# Editing a nanobody against TusB

The target is TusB, a subunit of a sulfurtransferase complex from Shewanella. The site combines helical surface, strand residues and neighboring loops.

Target sequence: MILHTIQTSPAKGNRLALCLRFMREQDSLLLLGDGINSLLSPQIKQQLSNTTLYLLQDDVNARGLANALMQYDMISYEDFVALTISHNKVINW

Starting nanobody: QVQLVESGGGLVQAGGSLRLSCVVSGSGFAIYTIGWYRQAPGKQRELVAAIKTQNKTEYVDSVKGRFTISKDNAKKTVYLQMNSLKPEDTADYFCNLRLRGRIEIDVWGQGTQVTVSS

Numbering runs sequentially along each chain, without an antibody numbering scheme. All structures and binding effects here are computed, and none is measured.

Initially, the binder's CDR1 sits against target Y54, D79 and L83. CDR2 and framework K71 meet target D73, while CDR3 reaches target M1, Q26, I85 and S86. Each variant edits the parent sequence, the best binder so far.

## I31->L

In CDR1, I31 packs against target Y54, D79 and L83. The predicted binding outcome, compared with the parent sequence, is a loss. No reliable pose emerges, so contacts cannot explain why this similar side chain fares worse.

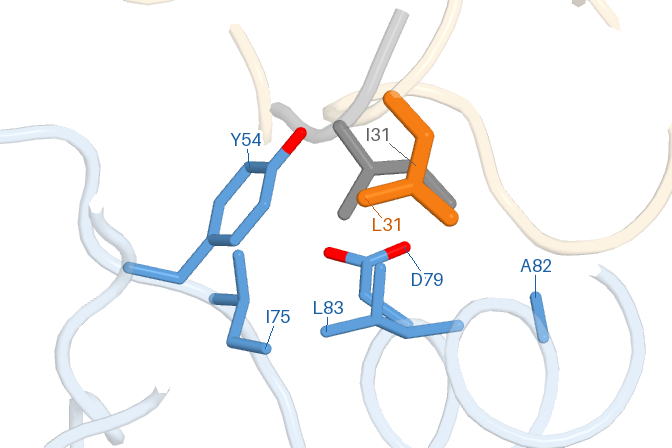
I31->L near target Y54, D79 and L83, with the old side chain gray, the new one orange and target residues blue. Dashes in these pictures mark polar contacts in a single prediction; some don't hold up in repeat predictions, and the text doesn't count them.

## N55->K

N55 in CDR2 only grazes target Q71. The variant and the parent sequence are predicted to bind about equally. Lysine merely brushes target M70, Q71 and D73, forming no salt bridge, and is not kept.

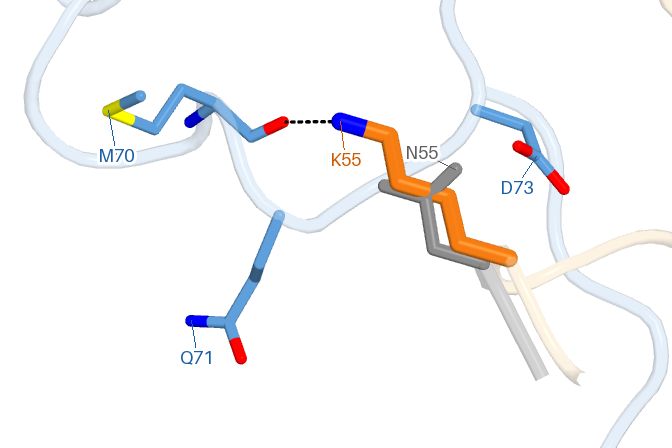
N55->K near target M70, Q71 and D73.

## G28->R

G28 in CDR1 lies lightly against target E78 and D79. With this edit, the modelled hold on the target is essentially unchanged. Arginine hydrogen-bonds to target Q57 and packs on I75 instead of pairing with those acids. Glycine stays.

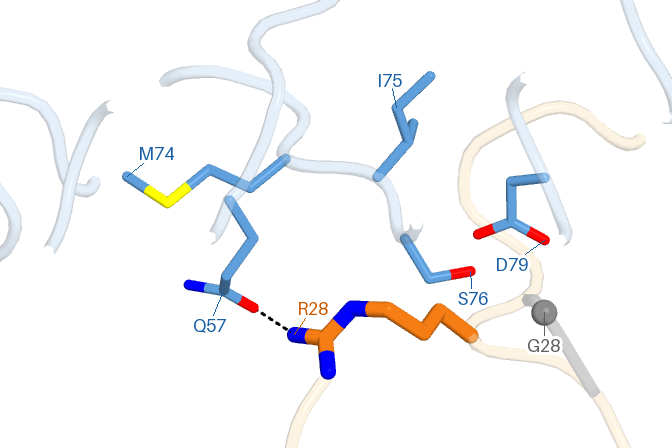
G28->R near target Q57, I75 and D79, with the old binder laid onto the new pose.

## Q54->M

The backbone of Q54 in CDR2 hydrogen-bonds to target D73. The computed outcome is a loss, with no dependable pose. Methionine could make the same backbone bond, so glutamine's polar side chain may matter too.

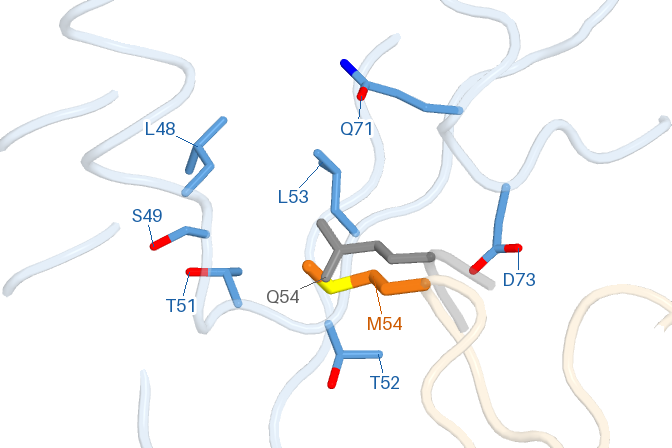
Q54->M near target S49, L53 and D73.

## G28->H

The parent sequence still has G28, skimming target E78 and D79. This variant is predicted to bind tighter. Histidine packs on target E78 and A82 and hydrogen-bonds to D79, while binder T53 and Q54 gain packing. A compact polar ring seems to suit this acidic helix, and H28 is carried forward.

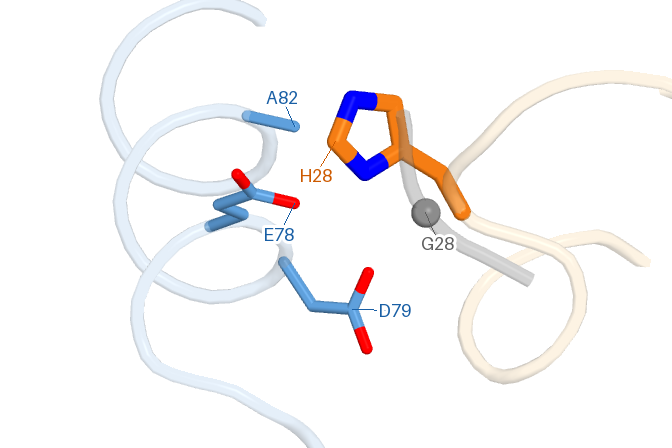
G28->H near target E78, D79 and A82.

## R102->W

R102 in CDR3 hydrogen-bonds to the backbone of target I85 and pairs backbone to backbone with S86. With tryptophan, the predicted hold loosens. The S86 pairing survives and the ring packs on target N88, but this apparently fails to replace the lost I85 bond.

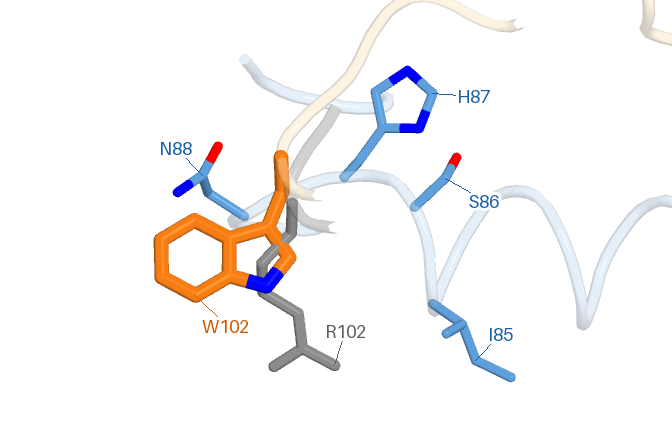
R102->W near target I85, S86 and N88.

## K56->R

K56 in CDR2 hydrogen-bonds to the backbone of target S49. The predicted outcome against the parent sequence is a gain. Arginine packs on target N50 and hydrogen-bonds to T52. Its broad tip, rich in hydrogen-bond donors, probably suits this polar loop, and R56 is kept.

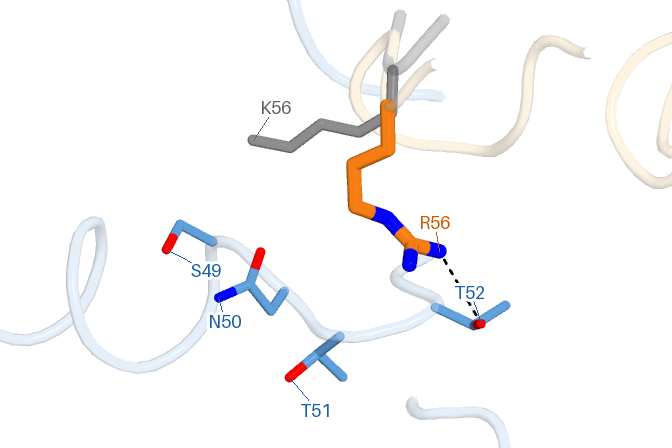
K56->R near target S49, N50 and T52.

## H28->R

Binder H28 packs on target E78 and A82 and bonds to D79. The variant is predicted to bind far more weakly. Arginine retains only the A82 contact. It matched glycine earlier, so the drop probably reflects losing what histidine adds.

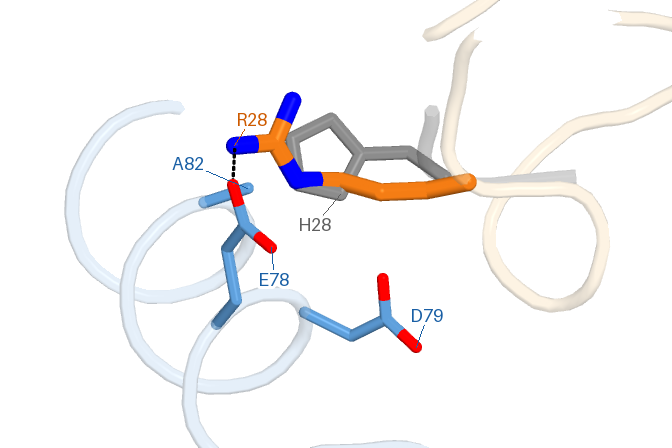
H28->R near target E78, D79 and A82.

## I31->L + T53->N + I103->P

Binder I31 packs on target Y54, D79 and L83. T53 in CDR2 bonds to the target L53 backbone and packs on Y54 and D73, while I103 in CDR3 rests on target I85. With these edits, the modelled hold tightens, and all three are carried forward.

L31 keeps isoleucine's partners. N53 retains the backbone bond, packs on target T52 and L53, and adds a hydrogen bond to D73. P103 makes no lasting contact. Binder R56 switches to the backbones of target S49 and T51.

The added D73 bond may help, but no edit can be credited individually. Leucine alone was a predicted loss, so its effect may depend on its companions.

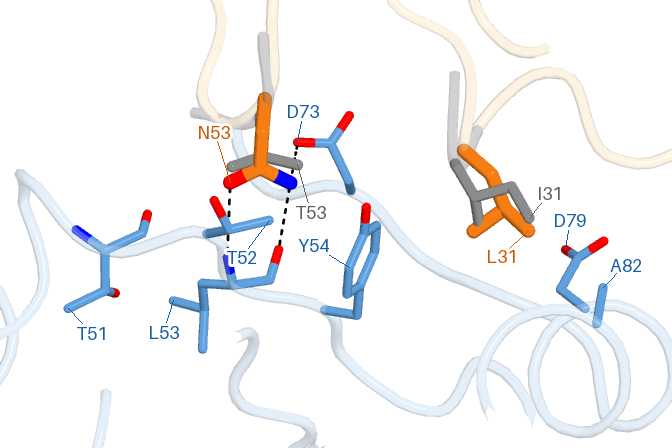
T53->N and I31->L near target L53, Y54, D73 and D79.

## L31->Y

Binder L31 sits against target Y54, D79 and L83. The computed outcome is a large loss. Of those partners tyrosine keeps only Y54, and binder H28 loses target E78 and D79. The ring is probably too bulky and displaces CDR1.

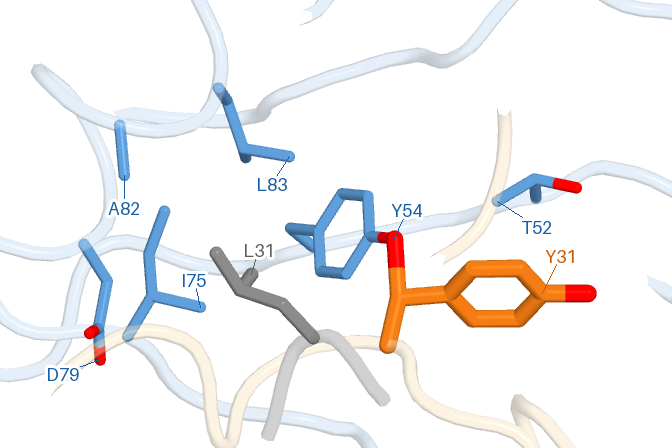
L31->Y near target Y54, D79 and L83.

## G101->S

G101 in CDR3 makes glancing contact with target M1 and S86. The variant is expected to bind more weakly than the parent sequence. Serine packs on both and hydrogen-bonds to S86, but binder R100 loses target M1. Even a small side chain may disturb this loop.

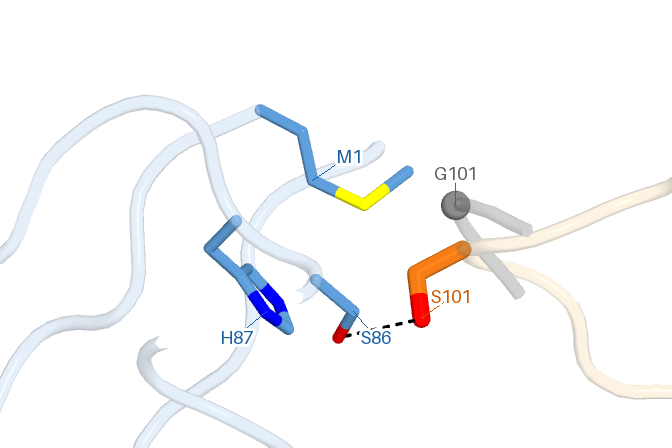
G101->S near target M1 and S86.

## H28->R + A30->I + R102->H

Binder H28 engages target E78, D79 and A82. A30 in CDR1 grazes target Y54, D73, M74 and I75, and binder R102 now packs on target S86. The predicted hold loosens greatly.

R28 keeps only target A82, I30 packs on target D73, I75 and D79, and H102 bonds to the target S86 backbone. H28->R was very costly alone and could account for the drop, leaving the other edits' effects unresolved.

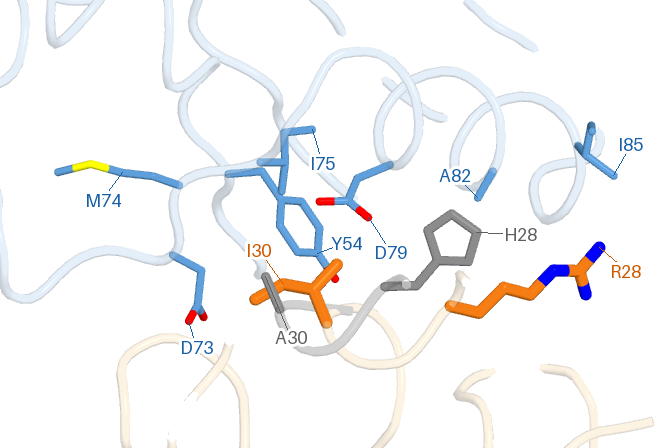
A30->I and H28->R near target D73, I75, D79 and A82.

## A30->V

Binder A30 lightly touches target Y54, D73, M74 and I75. The predicted outcome is a wash. Valine packs on target D73 and I75, so there seems to be room but little reward for filling it. Alanine stays.

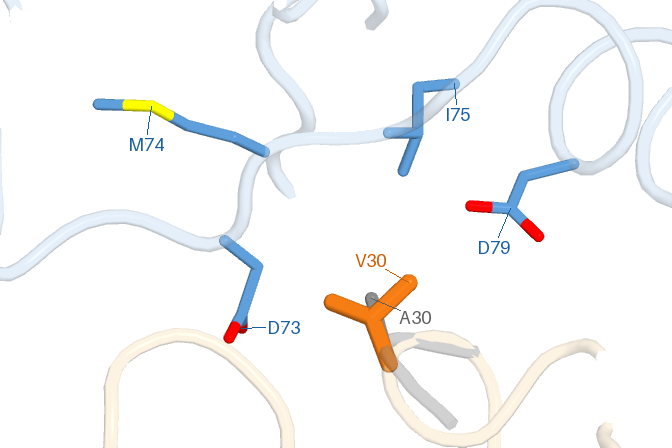
A30->V near target D73 and I75.

## H28->G + R56->K + R100->P

Binder H28 contacts target E78, D79 and A82, and R56 bonds to the target S49 and T51 backbones. R100 in CDR3 packs on target M1 and T52 and bonds to S28 and the Q26 backbone. The variant is predicted to bind more weakly.

G28 makes only a backbone bond to target D79, K56 keeps only target S49, and P100 just skims target M1 and S86. Two earlier gains are reversed, so proline's share of the loss is unknown.

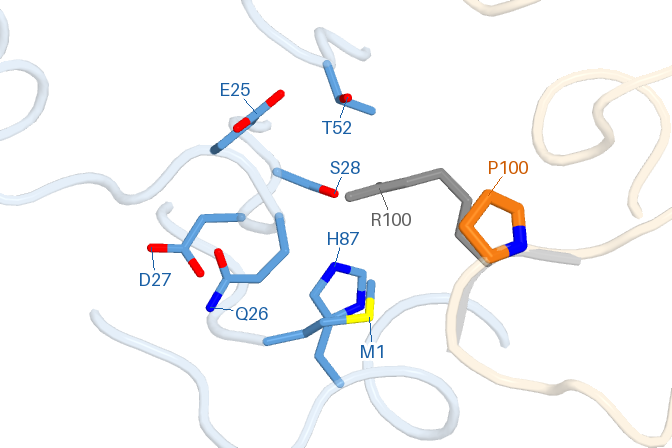
R100->P near target M1, Q26, S28 and T52.

## G101->I

Binder G101 lies just within reach of target M1 and S86. With isoleucine, the modelled hold loosens. It packs on target M1, L83 and S86, but binder R100 again loses target M1, and H28 loses target A82. Both polar and nonpolar replacements fall short, suggesting that glycine's size or flexibility matters.

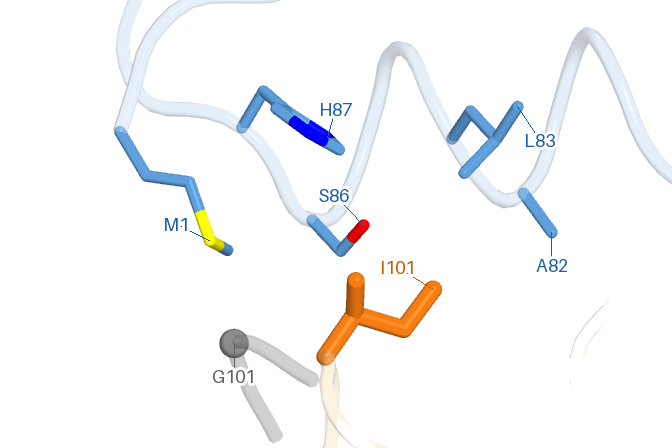
G101->I near target M1, L83 and S86.

## S27->D + L31->K + R56->H

S27 in CDR1 grazes target E78, binder L31 packs on target Y54, D79 and L83, and binder R56 bonds to the target S49 and T51 backbones. The predicted outcome is a large loss, without a trustworthy pose. An acid beside target E78, a charge in a largely nonpolar patch and a shorter reach at position 56 could each contribute.

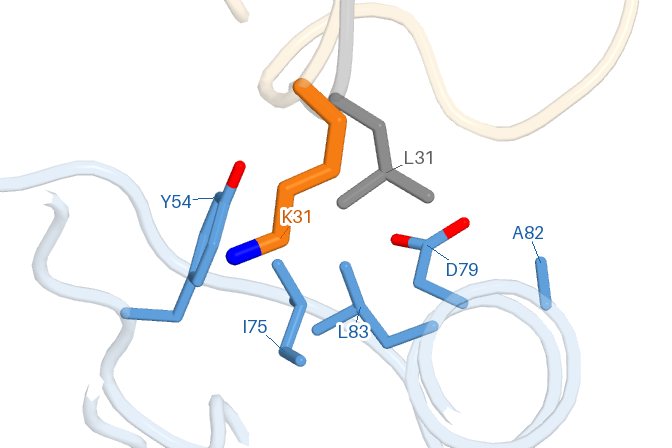
L31->K near target Y54, D79 and L83, with the variant laid onto the earlier design's pose.

## The best design

The best design carries G28->H + I31->L + T53->N + K56->R + I103->P. It is predicted to bind far better than the start, with a confidently modelled interface.

Final sequence: QVQLVESGGGLVQAGGSLRLSCVVSGSHFALYTIGWYRQAPGKQRELVAAIKNQNRTEYVDSVKGRFTISKDNAKKTVYLQMNSLKPEDTADYFCNLRLRGRPEIDVWGQGTQVTVSS

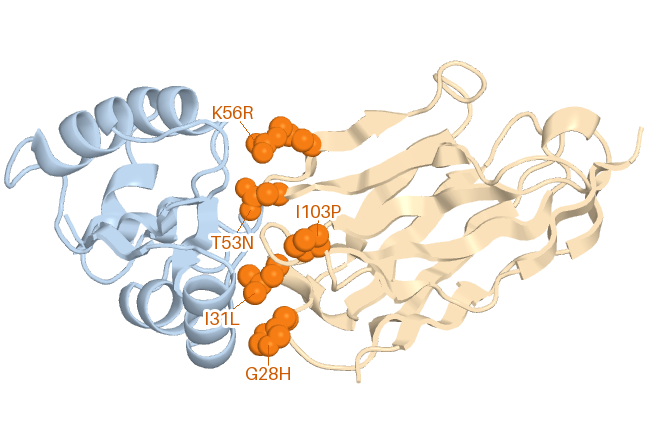
The final complex, with the target pale blue, the binder pale orange and changed side chains as orange spheres.

## What TusB wants from a binder

In CDR1, the predictions favor histidine at 28 against target E78, D79 and A82, and an aliphatic residue at 31 against target Y54, D79 and L83. Leucine is favored there only alongside N53 and P103.

In CDR2, they favor polar side chains that hydrogen-bond to the target backbone: N53 to target L53, Q54 to target L48 and T51, and R56 to target S49 and T51. Target D73 is a hub, engaging binder N53, the Q54 backbone and, through a salt bridge, framework K71.

In CDR3, the favored arrangement keeps R100 against target M1, Q26, S28 and T52, glycine at 101, and R102 against target S86.

The predictions argue against replacing H28 with arginine, and against tyrosine at 31, methionine at 54, serine or isoleucine at 101 and tryptophan at 102. Valine at 30 and lysine at 55 offer no clear benefit. New contacts appear most useful when neighboring residues keep theirs.